Client: The target is the twitching motility protein PilT from Clostridia, possibly just one domain of it: MVKVIMGLKGSGKTKQMIDLINQAVSTENGYVVAIERGPKLIYDVHHNIRLVDANEFDLSSFDVLKGFIAGLYASNFDITHVFIDSLSKIVPVEPGPEVEVFLKWLETFSETNNIKFTVTISADQSQAREGVRRYF

The starting minibinder is: NIKKEAIKFLIKANAYLWYLIEKGNKKGLVATAEEVIKISDEVFEKTKGEEEDEDKEKIRKLKERNVGLVEDALAQ

The two are predicted to dock like this:
């Protein structure tokens, strides 16, 4: 499953993300990971959630981010859900074909490995292209 | 500034605790939790009598996070 939460600054996206992260740790039988360009979430999410700060791993291209996600899966963790907070802050590319290709890669990876993905994007939801909207 | 240095330490300690959990290093978890408490409490003692500020609240949250993680990991 791949879910995209899209909205402009001030739309309640961060609060919704924090609530979903905390819900996942209480309901899922596995490890939950959140990737951010932080540290920001560390003050508000449950301590049993593993946080990855993109600043520590130079996660600034989709190729690097895909490799990193595959590496998380290849580890000894039983990961059930990966949250990606503010995708444009991690990989500074406007919503468009590159983001759509990335989301499709996540979908294939999710189906193959039984891992959920939830991604927030800071952009106007009404302007979303079909390649992103299909994950709402 | 002792508060900002403590914040940096406590954030790095959190990442290190996850590494120790992955390795099953229970002695390391205890030792790191003790250092987390020591550093946090030293700051609280040195800033005793000052009003709560943003940095002290961050230190309190990070201490609770790190200690809670270790407690849960040791209970497994």
């Amino acid at each position: 499953m791949v879910k995209v939460i899209m909205g402009l600054k001030g739309s309640g996206k961060t609060k919704q993300m924090i609530d979903l992260i905390n819900q996942a740790v209480s309901t899922e039988n596995g490890y939950v990971v959140a990737i951010e360009r932080g540290p920001k979430l560390i003050y508000d999410v449950h301590h049993n959630i593993r946080l990855v700060d993109a600043n520590e791993f130079d996660l600034s291209s989709f190729d690097v981010l895909k490799g990193f996600i595959a590496g998380l899966y290849a580890s000894n963790f039983d990961i059930t859900h990966v949250f990606i907070d503010s995708l444009s802050k991690i990989v500074p590319v406007e919503p468009g074909p590159e983001v759509e290709v990335f989301l499709k890669w996540l979908e294939t990876f999710s189906e193959t490995n039984n891992i959920k993905f939830t991604v927030t994007i800071s952009a106007d939801q009404s302007q979303a292209r079909e390649g992103v909207r299909r994950y709402f | 500034n002792i508060k900002k240095e403590a914040i940096k330490f406590l954030i790095k300690a959190n990442a290190y605790l996850w590494y120790l959990i992955e390795k099953g290093n229970k002695k390391g978890l205890v030792a790191t939790a003790e250092e987390v408490i020591k550093i946090s409490d030293e700051v609280f003692e040195k800033t005793k009598g000052e009003e709560e500020d943003e940095d002290k609240e961050k230190i309190r949250k990070l201490k609770e996070r790190n200690v809670g993680l270790v407690e849960d990991a040791l209970a497994q």

Consultant: Every structure and binding outcome here is a computed prediction, not a measurement.

Client: Would you expect Glu22→Asp, Lys61→Arg and Leu62→His together to loosen the binder's hold?

Consultant: Yes, the predicted hold is far looser. On the binder's third helix, Leu62 rests against the target's Ile42 and Tyr43. His62 keeps only Ile42, though Arg61 touches both. On the first helix, Asp22 lies near the target's like-charged Asp78, and Ile11 and Asn14 lose the target's Pro39 and Ile42, respectively. No single mutation can be blamed, and the starting design remains the incumbent.

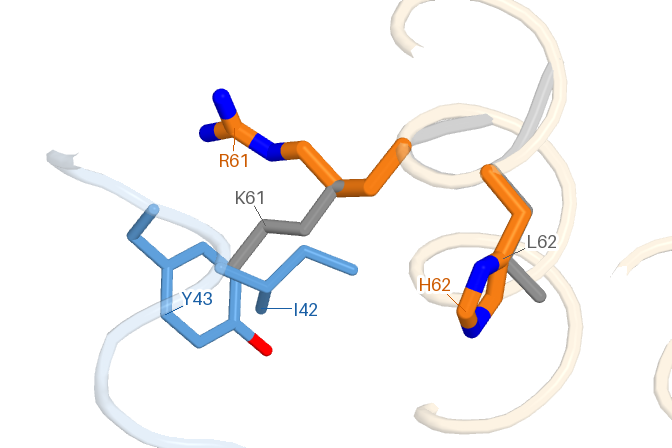
Lys61→Arg and Leu62→His by the target's Ile42 and Tyr43, with the old binder overlaid on the new pose, old side chains gray, new ones orange and target residues blue. The close-ups each come from a single predicted structure, whose polar contacts are dashed; the description keeps to bonds found in a majority of the models.

Client: True or false: Leu62→Tyr alone would outperform the incumbent.

Consultant: False, it is predicted to underperform badly. Like histidine, tyrosine keeps the target's Ile42 but loses Tyr43, and the binder's Ile11 again moves from the target's Pro39 to Glu56. A flat, partly polar ring probably fits this hydrophobic patch less well than leucine.

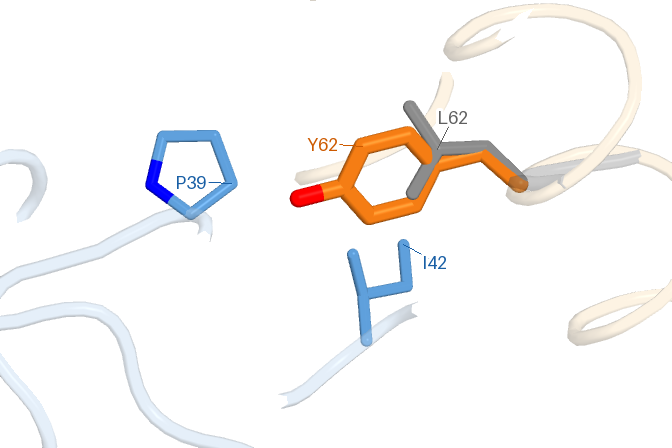
Leu62→Tyr near the target's Pro39 and Ile42, with the old binder overlaid on the new pose.

Client: Are Glu22→Phe, Arg65→Tyr and Leu69→Thr bad news for binding?

Consultant: Yes, very bad news in the prediction, which finds no reliable complex. Arg65, on the third helix, hydrogen-bonds to the target's backbone at Ile42, Val45, His46 and Ile49, a network tyrosine could hardly reproduce. That is the likeliest cause, since Glu22 and Leu69 only graze the target, but it isn't isolated.

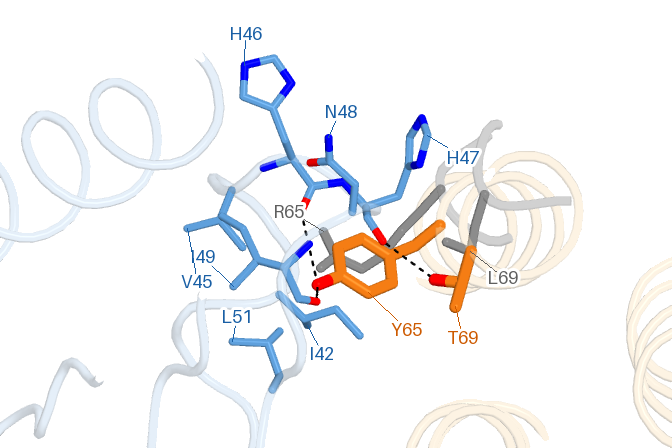
Arg65→Tyr and Leu69→Thr by the target's Ile42 and its Val45 to Ile49 loop.

Client: Tell me whether Glu22→Asp, Ser40→Ala and Glu57→Thr affect binding.

Consultant: They seem to: predicted binding improves, and this mutant becomes the incumbent. Where Glu22 only brushes the target's Arg50, the shorter Asp22 forms a salt bridge with it. The binder's Lys61 also pairs with the target's Asp44, and Ile11 gains the target's Ile42. Binder positions 40 and 57 make no lasting contact before or after, but could contribute indirectly.

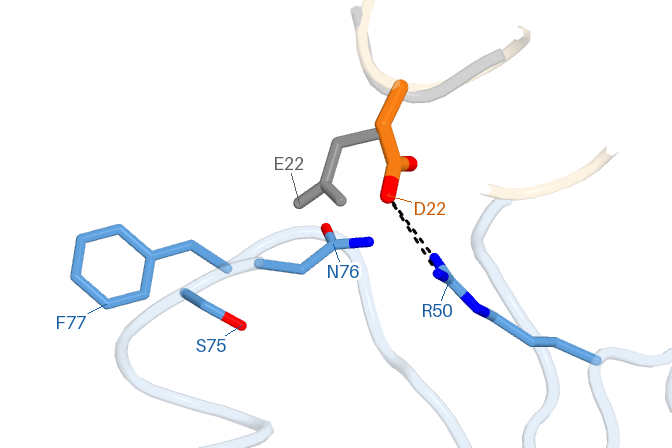
Glu22→Asp beside the target's Arg50 and Asn76.

Client: Rate Asp22→Lys: helps, hurts, or neutral?

Consultant: Hurts, by the prediction. The salt bridge to the target's Arg50 gives way to a hydrogen bond with the backbone of its Ser75. That suggests the charge pairing is worth keeping, so Asp22 stays.

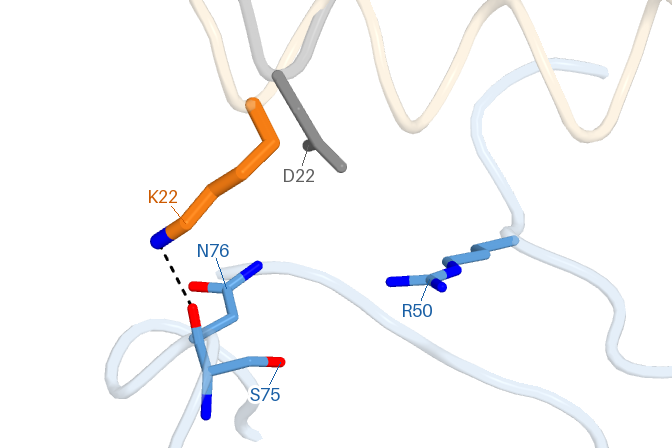
Asp22→Lys near the target's Arg50 and Ser75.

Client: Would you expect Lys58→Leu to loosen the hold?

Consultant: Yes, it loosens in the model. Lys58, on the third helix, lies against the target's Tyr43. Leucine settles on the target's Pro39 and Ile42 instead, while the binder's Ile11 and Asn14 lose their contacts there. The new hydrophobic contact appears to come at the first helix's expense.

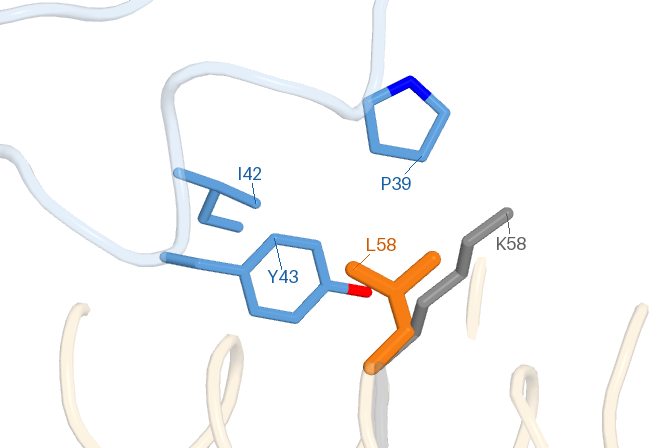
Lys58→Leu among the target's Pro39, Ile42 and Tyr43, with the old binder overlaid on the new pose.

Client: True or false: Arg65→Lys would outperform the incumbent.

Consultant: False, its predicted binding is far weaker. Lysine keeps the charge, the packing against the target's Ile42 and His47, and the backbone hydrogen bonds to Ile42 and Val45, but loses those to His46 and Ile49. The binder's Lys61 also leaves the target's Tyr43. Arginine's broad guanidinium group probably spans the loop as a single amine cannot.

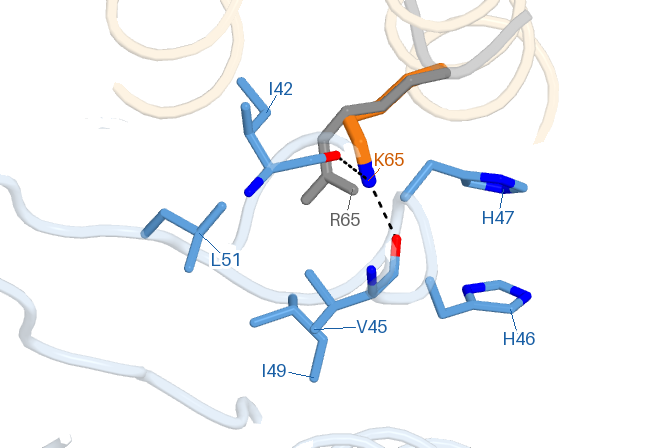
Arg65→Lys against the target's Ile42, Val45, His46 and Ile49.

Client: Is combining Asn14→His, Lys58→Asn and Leu69→Asp bad news?

Consultant: Yes, predicted binding falls sharply, with no dependable placement. In the incumbent, Asn14 touches the target's Ile42, Lys58 touches Tyr43, and Leu69 skims His47 and Asn48. Without a trustworthy structure, I can't say which change matters most.

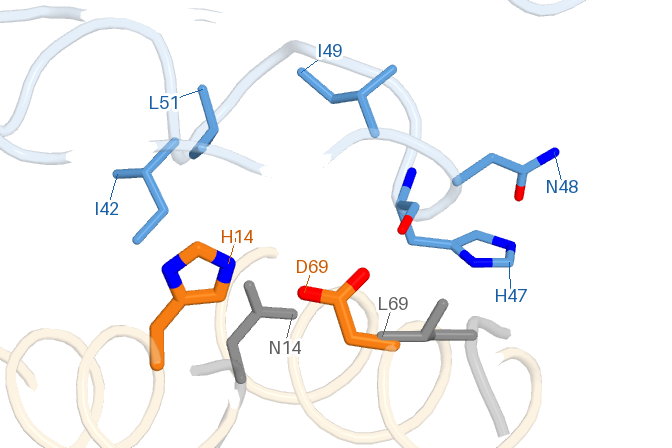
Asn14→His and Leu69→Asp near the target's Ile42, His47 and Asn48.

Client: Tell me whether Asn14→Asp affects binding.

Consultant: It seems to: computed binding improves, making this the incumbent, with the mutations at 22, 40 and 57 retained. Aspartate is about asparagine's size but negatively charged, and touches the target's Ile42 just as before. The binder's Trp18 loses the target's Ile49. These contacts don't explain the gain.

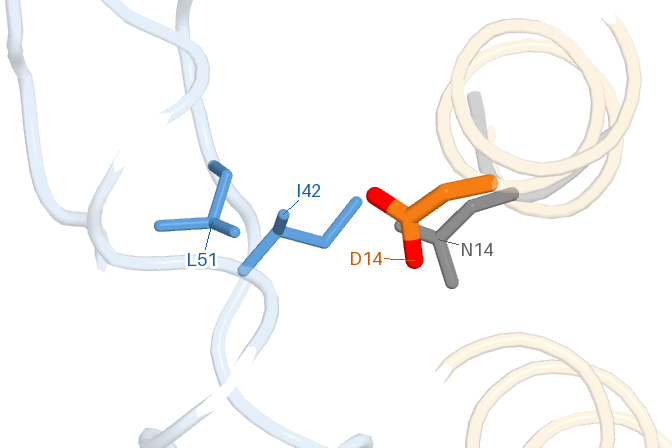
Asn14→Asp beside the target's Ile42 and Leu51.

Client: Rate Leu62→Lys, Arg65→Asp and Leu69→Ile together.

Consultant: They hurt greatly in the prediction, leaving no credible complex. The mutant puts a charge where leucine covers the target's Ile42 and Tyr43, and alters Leu69, which now rests on the target's His47. Aspartate also cannot donate arginine's hydrogen bonds to the target's loop. Any of these may contribute.

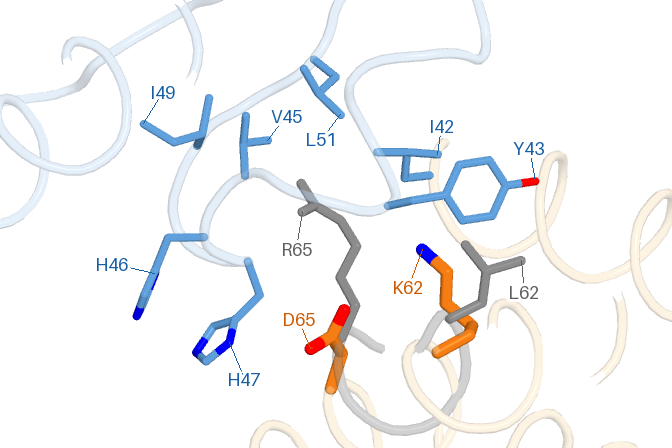
Arg65→Asp and Leu62→Lys near the target's Ile42, Tyr43 and His47, laid onto the earlier design's pose.

Client: Would you expect Lys58→Tyr to loosen the hold?

Consultant: Yes, the modelled hold loosens greatly. Like leucine at this position, tyrosine abandons the target's Tyr43 for Pro39 and Ile42. The binder's Ile11 and Asp14 lose their contacts there, perhaps crowded out by the ring.

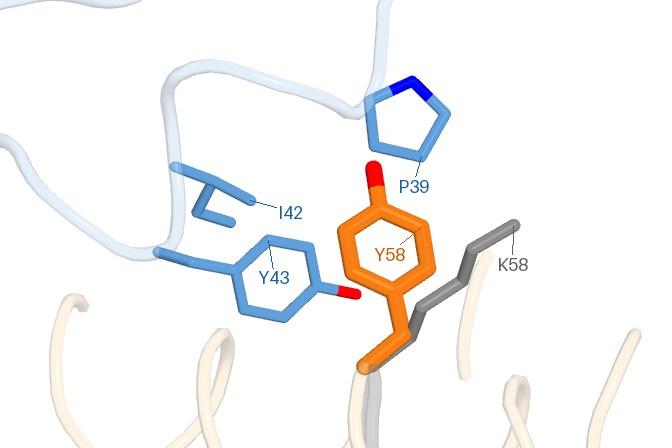
Lys58→Tyr among the target's Pro39, Ile42 and Tyr43, with the old binder overlaid on the new pose.

Client: True or false: Lys58→Val would outperform the incumbent.

Consultant: False, it is predicted to fall far short. Yet valine still touches the target's Tyr43, and the binder's Trp18 regains the target's Ile49, so the contacts don't account for it. Leucine, tyrosine and valine all lack lysine's positive charge and long, flexible chain, which may be what this site favors.

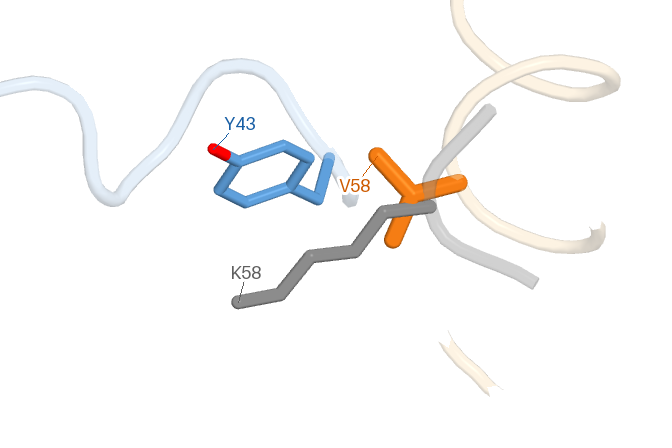
Lys58→Val next to the target's Tyr43.

Client: Is Gly68→Ala bad news for binding?

Consultant: No, neither good nor bad: predicted binding is about the same. On the third helix, Gly68 makes a backbone hydrogen bond to the target's His47, whereas alanine packs against that residue. There seems to be room for a methyl group, but the incumbent keeps glycine.

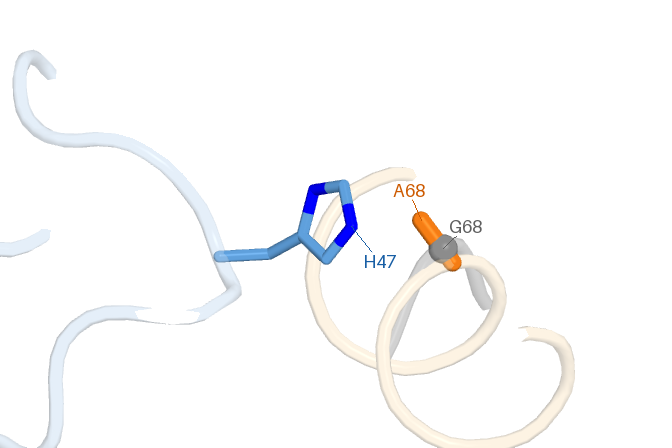
Gly68→Ala next to the target's His47.

Client: Tell me whether Ile7→Val, Trp18→Phe and Lys58→Glu affect binding.

Consultant: They seem to: predicted binding weakens drastically, and no convincing arrangement emerges. Ile7 hardly reaches the target's Tyr43, but Trp18, also on the first helix, covers the target's Tyr31, Asn48 and Arg50. Shrinking that ring and reversing the charge at binder position 58 are both plausible causes.

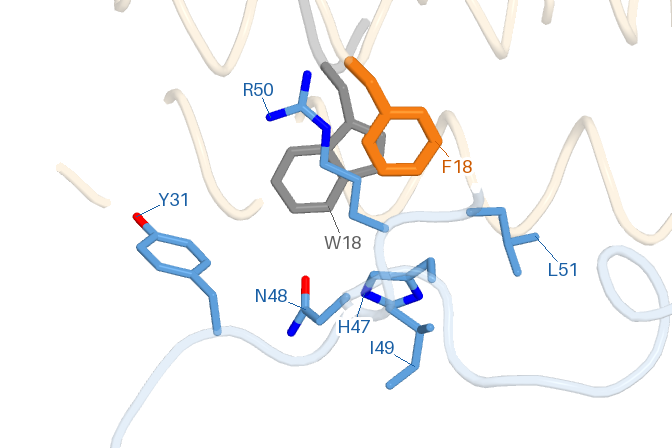
Trp18→Phe near the target's Tyr31, Asn48 and Arg50, laid onto the earlier design's pose.

Client: Rate Leu62→Ile, Gly68→Lys and Leu69→Ala together.

Consultant: They hurt badly in the model, which cannot place the binder with confidence. Isoleucine branches closer to the backbone than leucine and may fit the target's Ile42 and Tyr43 poorly. Beside the target's His47, lysine adds bulk while alanine trims a contacting side chain. Their effects can't be separated.

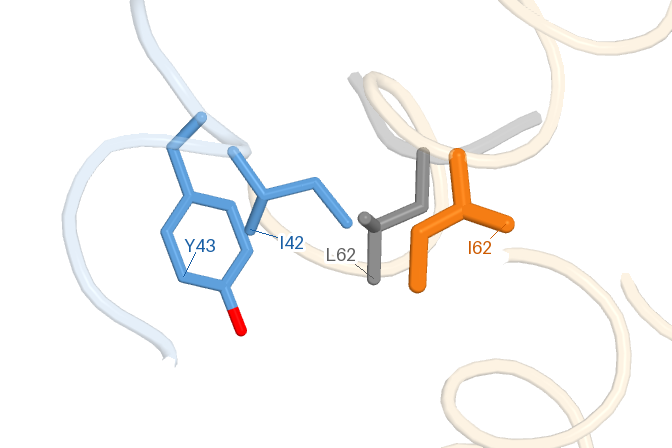
Leu62→Ile by the target's Ile42 and Tyr43, laid onto the earlier design's pose.

Client: Would you expect Trp18→Phe alone to loosen the hold?

Consultant: Yes, the predicted hold loosens, though less than with the triple mutant containing it. Phenylalanine keeps the target's Arg50 and picks up Ile49, but loses Tyr31 and Asn48. Tryptophan's larger ring system probably bridges this surface better, so it stays.

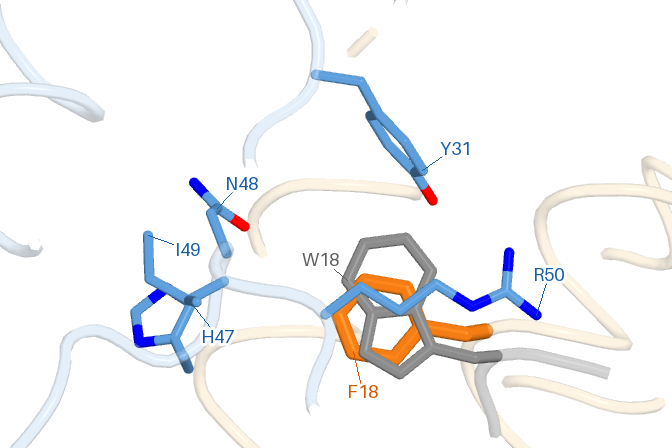
Trp18→Phe among the target's Tyr31, Asn48, Ile49 and Arg50.

Client: Which design is best overall?

Consultant: The incumbent, carrying Asn14→Asp, Glu22→Asp, Ser40→Ala and Glu57→Thr. It is predicted to bind far better than the starting design, with a confidently modelled interface.

Its sequence is: NIKKEAIKFLIKADAYLWYLIDKGNKKGLVATAEEVIKIADEVFEKTKGEEEDEDKTKIRKLKERNVGLVEDALAQ

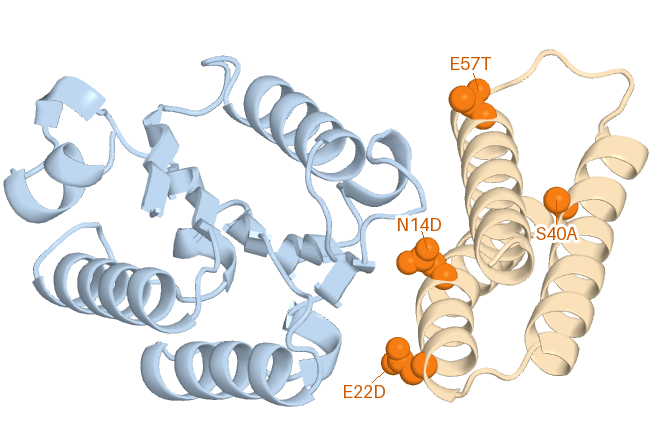
The whole final complex, with the target pale blue, the binder pale orange and side chains that differ from the start as orange spheres.

Client: What does this target want from a binder?

Consultant: The predictions favor arginine at binder position 65, hydrogen-bonding to the backbone of the target's Val45, His46 and Ile49. The binder's Gly68, Leu69 and Asp72 meet the same loop around His47, and alanine is tolerated at 68.

On the target's helix, Ile42 and Tyr43 suit leucine at binder position 62, with Lys58 and Lys61 against Tyr43 and Lys61 paired with the target's Asp44. From the binder's first helix, the models favor Ile11 on the target's Pro39 and Ile42, aspartate at 14 beside Ile42, tryptophan at 18 across Tyr31, Asn48 and Arg50, and aspartate at 22 paired with Arg50.

In the binder, the predictions argue against a positive charge at 22, hydrophobic replacements at 58 and a ring at 62. Even conservative swaps, lysine at 65 or phenylalanine at 18, weaken predicted binding.